# Designing a minibinder for a green algal lipid kinase

The target is phosphatidylinositol 4-phosphate 5-kinase 3 from core chlorophytes, and the sequence used here may be a single domain of it. Its site combines strands, a helix and nearby loops.

Target sequence: MAPPERTLSDILEWRSLRWQDGCTYDGLEAGGSCESHGIISWPSRRERYEGQVSASRPHGHGAYRWSDGTLYRGEWYDGRMHGCGVLLWQDAQGVVQAKVGRFFADDYVGPDVGGCSAEDAQEAALEADMAARRARAFELRCRGT

The binder has 67 residues and meets the site with a strand, two helices and loops.

Starting sequence: SPRRRLRIDISGMTRAKVKELIDYIFELLEAIEEYRESNKDYSEEDEERLYKEFDVEVEAVKARLLQ

Predicted complex (target, then binder):
Amino acid sequence: MAPPERTLSDILEWRSLRWQDGCTYDGLEAGGSCESHGIISWPSRRERYEGQVSASRPHGHGAYRWSDGTLYRGEWYDGRMHGCGVLLWQDAQGVVQAKVGRFFADDYVGPDVGGCSAEDAQEAALEADMAARRARAFELRCRGT
Amino acid sequence: SPRRRLRIDISGMTRAKVKELIDYIFELLEAIEEYRESNKDYSEEDEERLYKEFDVEVEAVKARLLQ
């Protein structure tokens, strides 16, 4: 019998983990790696990521909320905002401000850059909402010890 | 407070089939969440019933993916 394509030899489970910097992860783990969807929290800073993860970092689509209510919804690569997305915050007067378009390694590079039209950024934000909802659904119903 | 623990033996499954299983699990959880949000008289009995059905569906899909 030919060996199967790469296989995972272990359990798929929802894990709650605490990392050395006080950061926590609540999400899927397979083969000892945090994969697919999860929630990463920094309780001391009151910051939270919900969405897709790979190698224990934001990756794919997800939502990140800062302590002041600033919110990024969009694409991530290797722990950084990267791709199409929407960043929203309130200025000192309480007026909602936005950056809509392309992000590169946490930097906003502009609207309509690299295939990130306003429509593409809004689509990425909606996909981030869905990924965040999936992560919360797992946390509410499948969280283990 | 007890929470349902997701724990599924994926021994012998390829990465691609594990991904398919995970996607299906998300769709089931999403459907349960949508049901809960749209039904104001959602009860613990509804929850228990839906998660029993969830377990059955997950095992059925896993068995199919291992064939």

All structures and binding outcomes here are computational predictions, and none comes from an assay. Each design is made from, and compared with, the reference: the best design so far, initially the starting sequence. Substitutions are always in the binder.

## The first helix

Design 1 combines F26L and L29A. Binder F26 rests against target H37, R134 and F138, and binder L29 against target F138 and C142. Does the pair compromise binding?

Prediction: No, binding is about the same, and the reference stays. Both smaller side chains still reach target F138, which may be enough to offset losing R134 and C142. Binder S1 also gains a backbone hydrogen bond with target T145.

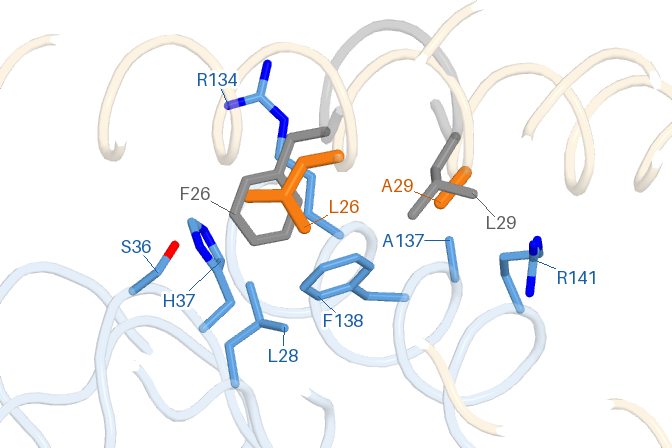
F26L and L29A near target H37, R134 and F138, with old side chains gray, new ones orange and target residues blue. Throughout, dashed lines are the polar contacts of just the one model drawn; only those that persist from model to model count as bonds in the text.

Design 2 makes I22Q, where the isoleucine lies against target L12 and L28. After this substitution, how well does the binder bind?

Prediction: Probably less well than before. No reliable bound structure emerges, but a polar amide is plausibly a poor partner for two leucines.

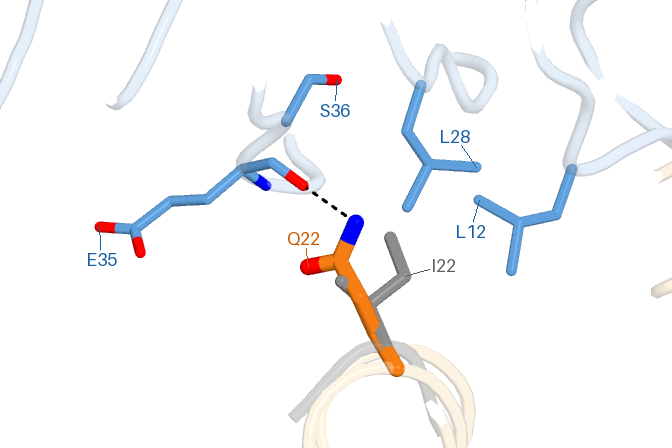
I22Q beside target L12, L28, E35 and S36.

## The strand and its flanking loops

Design 3 pairs R7Y with I10K. Binder R7 touches target I11 and forms a salt bridge with E13. Binder I10, just past the strand, contacts target D10, I11 and L12 and shares a backbone hydrogen bond with D10. Does binding survive intact?

Prediction: No, it weakens greatly, and the binder cannot be placed with confidence. Losing the salt bridge or putting a charge in a nonpolar spot could each be responsible.

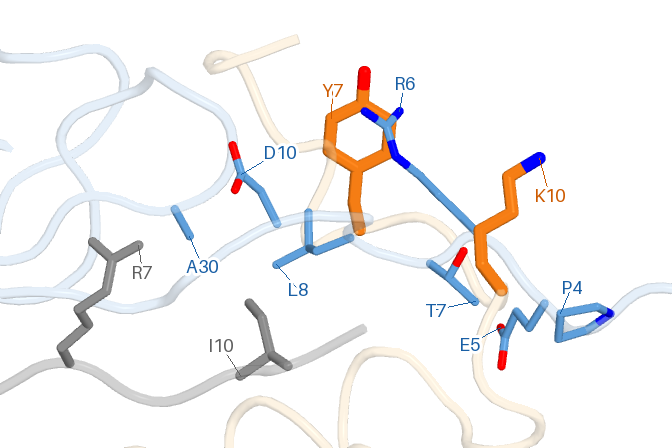
R7Y and I10K, with the variant overlaid on the reference pose, near target T7, L8 and D10.

Design 4 makes L6R. Binder L6 pairs its backbone with target W14 and C142 and nestles against target F138 and C142. Does arginine here compromise binding?

Prediction: Yes, binding is compromised. The new pose is uncertain, but this largely nonpolar patch probably accommodates a charge poorly.

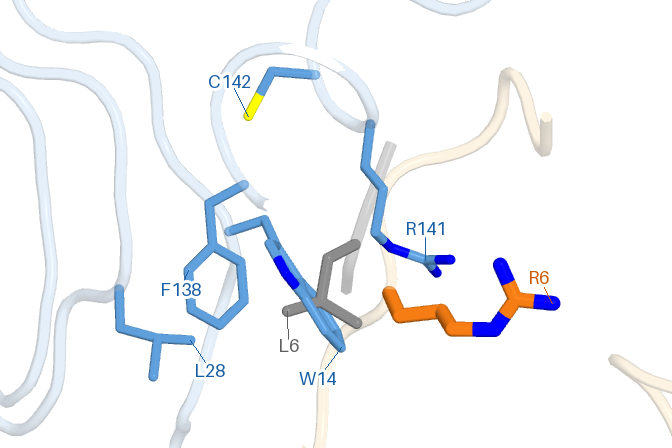
L6R among target W14, F138, R141 and C142.

Design 5 changes the same leucine with L6S and adds E47D in the second helix, where E47 only grazes target R141. How well does this binder bind?

Prediction: Probably less well than the reference, with no dependable pose. Serine would give up leucine's hydrophobic contact, an explanation consistent with L6R, though E47D may contribute.

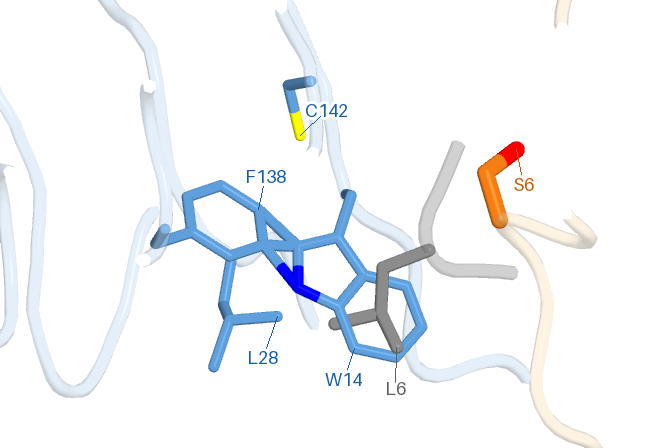
L6S near target W14, L28, F138 and C142.

Design 6 makes R5P in the loop before the strand. Binder R5 forms a salt bridge with target E13 and touches G144. Does binding survive the substitution intact?

Prediction: Yes, and it improves, so R5P enters the reference. Proline itself only brushes target R141, but that arginine gains a hydrogen bond from the binder's R4 backbone and a salt bridge with binder D55, and no longer sits close to the like charge of binder R36. Binder L6 loses its contact with target C142. Proline may restrain the loop in a shape that favors this arrangement.

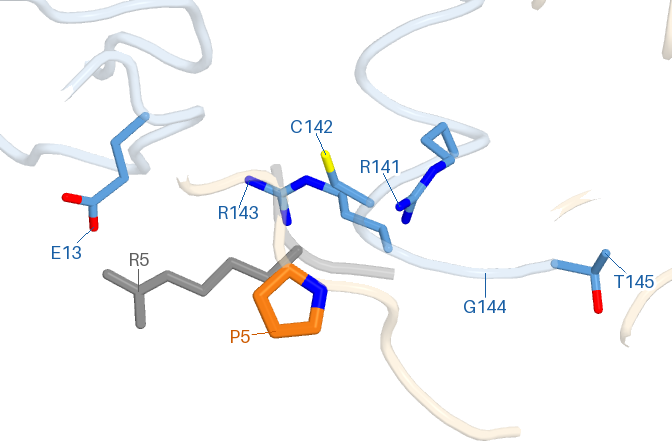
R5P near target E13, R141 and G144.

Design 7 makes D9S on the strand, where the aspartate leans on target I11. Is binding compromised?

Prediction: Yes, it weakens. Serine makes only glancing contact with target D10 and I11, so the cost may come from lost packing.

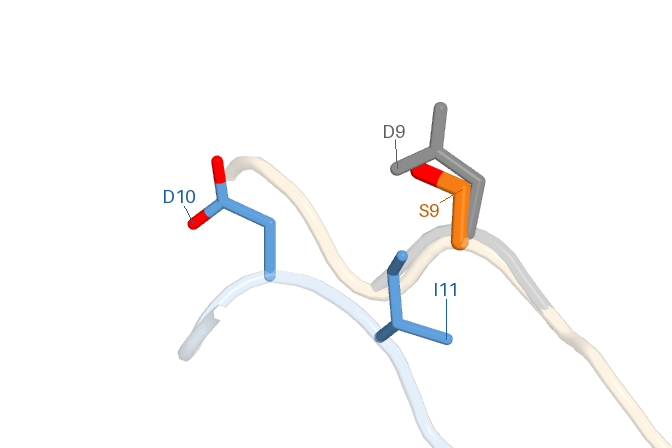
D9S beside target D10 and I11.

Design 8 replaces the same aspartate, next to target I11, through D9K. How well does the binder bind now?

Prediction: Probably less well than before. Lysine might be expected to attract target D10, yet it scarcely reaches either D10 or I11. As with serine, looser contact with I11 is a possible cause.

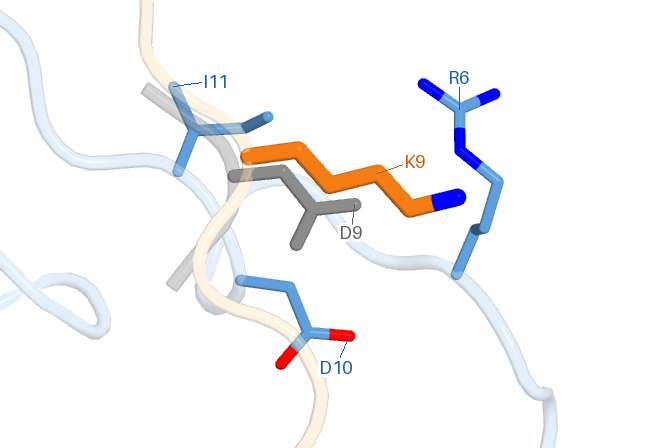
D9K near target R6, D10 and I11.

Design 9 makes R7E, changing the arginine that lies on target I11 and pairs with target E13. Does binding remain intact?

Prediction: No, it weakens sharply, and no trustworthy pose remains. Glutamate probably turns the attraction to target E13 into repulsion.

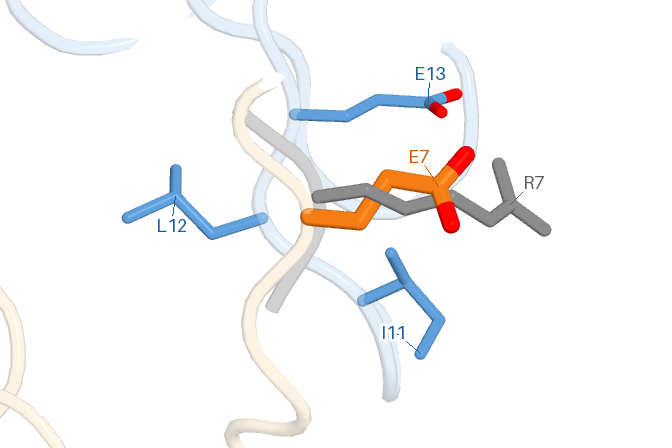
R7E opposite target I11, L12 and E13.

## The first helix and the segment before it

Design 10 makes I22R. In the current reference, binder I22 sits among target L12, L28 and F138. Does the substitution compromise binding?

Prediction: Yes, severely. The binder's placement is again uncertain. Together with I22Q, this suggests that the hydrophobic cluster is ill suited to polar or charged side chains, which are costly to take out of water.

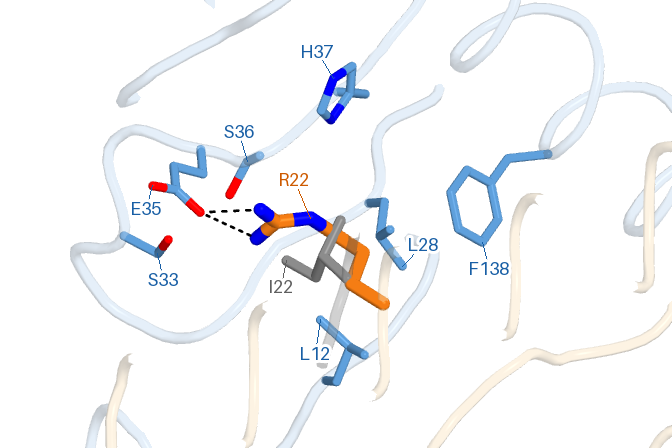
I22R among target L12, L28, H37 and F138.

Design 11 combines D9S with E33Q. Binder D9 contacts target I11, while E33, on the first helix, lightly touches target R133 and L140. After both, how well does the binder bind?

Prediction: Probably better than before, and both substitutions join the reference. S9 skims target D10 and I11, and Q33 skims target R133 and A137. Since D9S alone does harm, E33Q appears to supply the gain, although these faint contacts do not explain it.

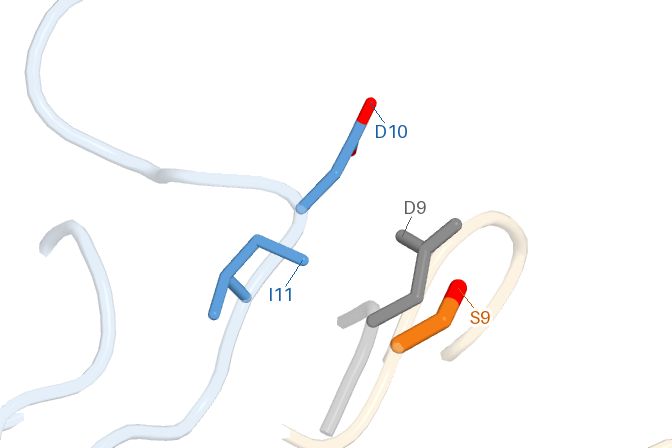
D9S next to target D10 and I11.

Design 12 makes R4G and F26L. Binder R4 lies against target R141 and hydrogen bonds to it through the backbone, while binder F26 contacts target H37, R134 and F138. Does binding survive this pair intact?

Prediction: No, it weakens. Glycine keeps the hydrogen bond but loses the packing, and leucine loses target H37. Binder R3 also gives up a backbone bond with target C142, although binder E30 gains contact with target R134. A looser loop may matter, given that F26L is tolerated alongside L29A, but neither substitution is tested alone.

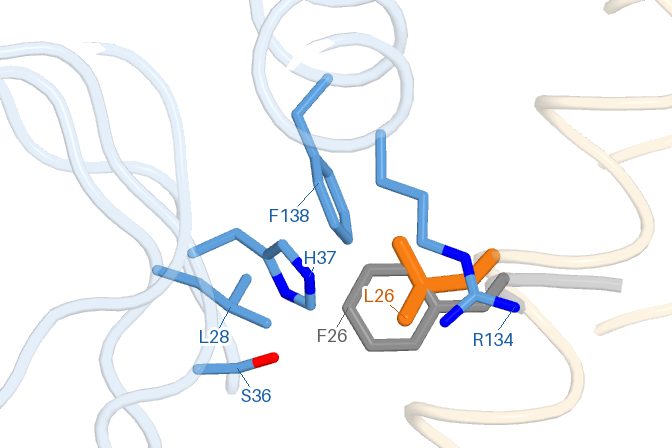
F26L near target H37, R134 and F138.

Design 13 makes S1G and E37D. Binder S1 has no lasting contact with the target, and binder E37, on the first helix, forms a salt bridge with target R133. Is binding compromised?

Prediction: Yes, greatly. G1 just reaches target T145, D37 holds no stable contact, and the backbone bond between binder R3 and target C142 disappears. Aspartate keeps the charge but may be too short to reach R133, though a role for S1G cannot be excluded.

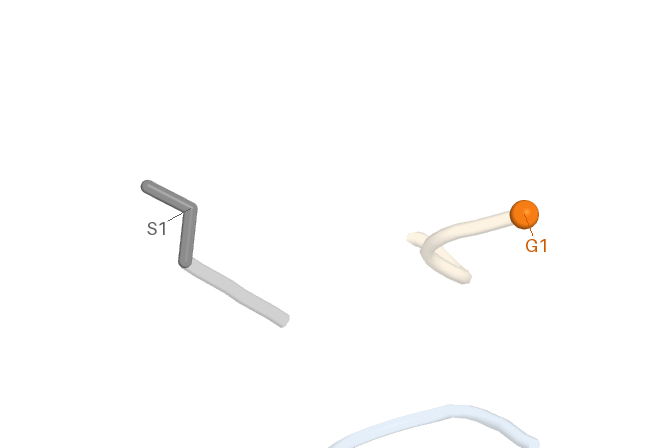
S1G, with the old binder overlaid on the new pose and no target residue close enough to draw.

## Around the target's helix

Design 14 makes L6F. Binder L6 now touches target W14 and F138 and shares a backbone hydrogen bond with W14. After this substitution, how well does the binder bind?

Prediction: Probably far better than before, and L6F is carried into the reference. Phenylalanine keeps the backbone bond and contacts target L12, E13, F138 and R141. The larger ring seems to fill the space between the target's strand and helix, offering a broad nonpolar surface that arginine and serine lack.

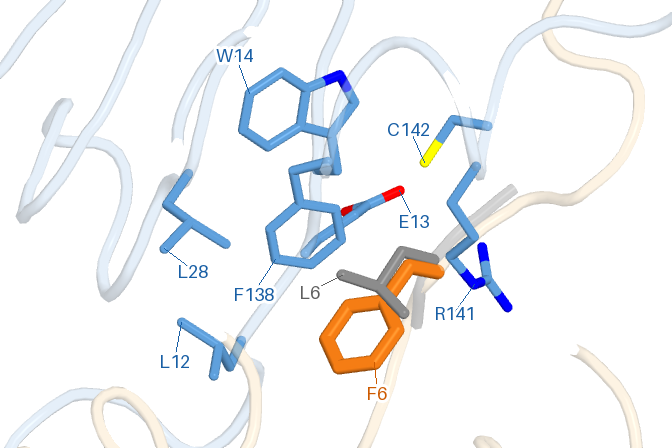
L6F among target L12, E13, W14, F138 and R141.

Design 15 makes F26I. The ring of binder F26 now contacts target L28, H37, R134 and F138. Does binding come through intact?

Prediction: No, it weakens. Isoleucine retains only target R134, and a new contact between binder T14 and target E5 does not make up the difference. Branching close to the backbone may keep isoleucine from target F138, which leucine still reaches.

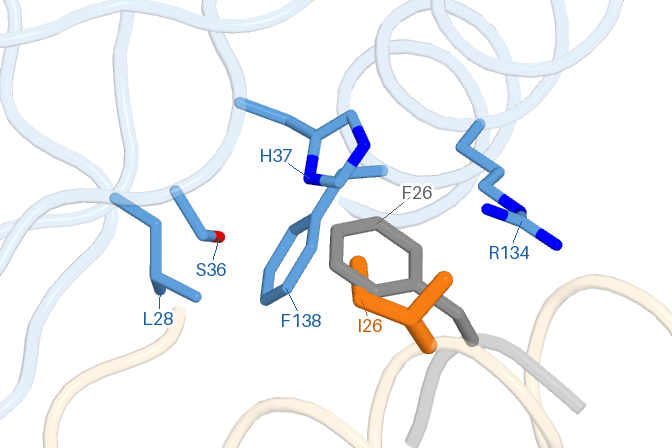
F26I near target L28, H37, R134 and F138.

Design 16 makes Y51D in the second helix, where the tyrosine rests against target R141. Does this compromise binding?

Prediction: Yes, severely. Despite its opposite charge, aspartate hardly reaches R141. Binder R4 loses its packing on that arginine, and binder P5 and R3 lose hydrogen bonds to target R141 and C142, respectively, while the binder's tip gains contacts with target R143 and T145. The tyrosine ring probably holds R141 where the loop can engage it.

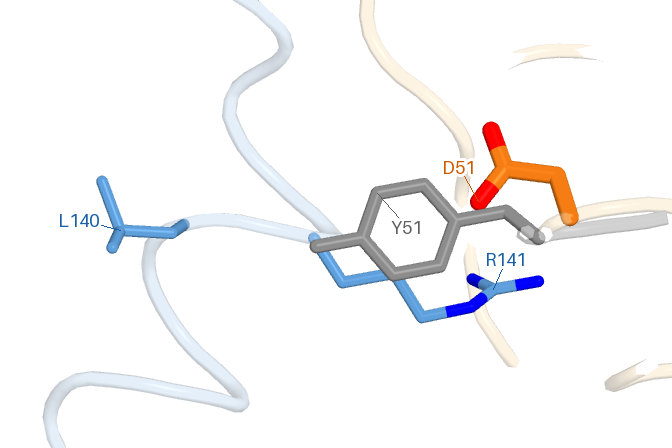
Y51D beside target L140 and R141.

Design 17 makes D23S in the first helix, where the aspartate only brushes target R134. How well does this binder bind?

Prediction: Probably about as well as before, so the reference stays. Serine makes no persistent target contact, suggesting that this position contributes little.

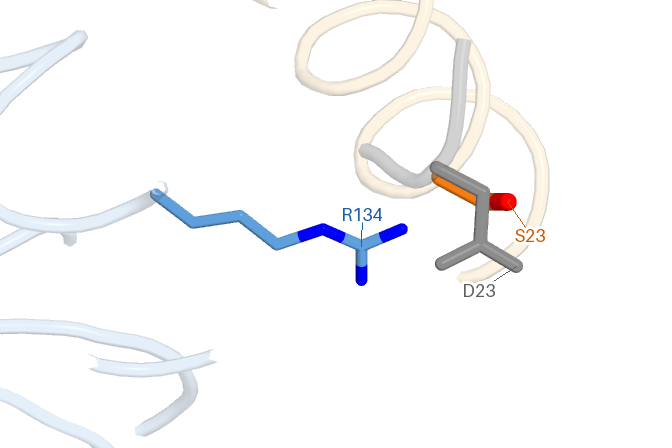
D23S near target R134.

## The whole interface

The best design carries R5P, L6F, D9S and E33Q. It is predicted to bind far better than the start, with a confidently modelled interface.

Final sequence: SPRRPFRISISGMTRAKVKELIDYIFELLEAIQEYRESNKDYSEEDEERLYKEFDVEVEAVKARLLQ

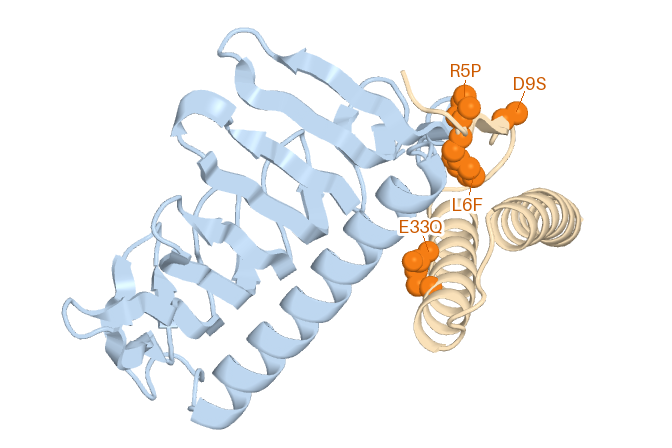
The final complex, with the target pale blue, the binder pale orange and side chains that differ from the start as orange spheres.

The predictions favor a binder whose backbone at positions 6, 8 and 10 pairs with target W14, L12 and D10, supported by hydrophobic side chains around target L12, L28 and F138. Among the residues tried, that means phenylalanine at 6, isoleucine at 22 and phenylalanine at 26, where leucine is tolerated in one combination.

Around this core, they favor arginine at 7 for target E13, and proline at 5 and tyrosine at 51 to help enclose target R141 alongside binder D55. Glutamine at 33 appears helpful, and glutamate at 37 is probably worth keeping for target R133. Serine at 9 is carried along with no sign of a benefit of its own.

The predictions disfavor polar or charged side chains at binder positions 6 and 22, a negative charge at 7, lysine at 9, isoleucine at 26, and trading the ring at 51 for a short acid.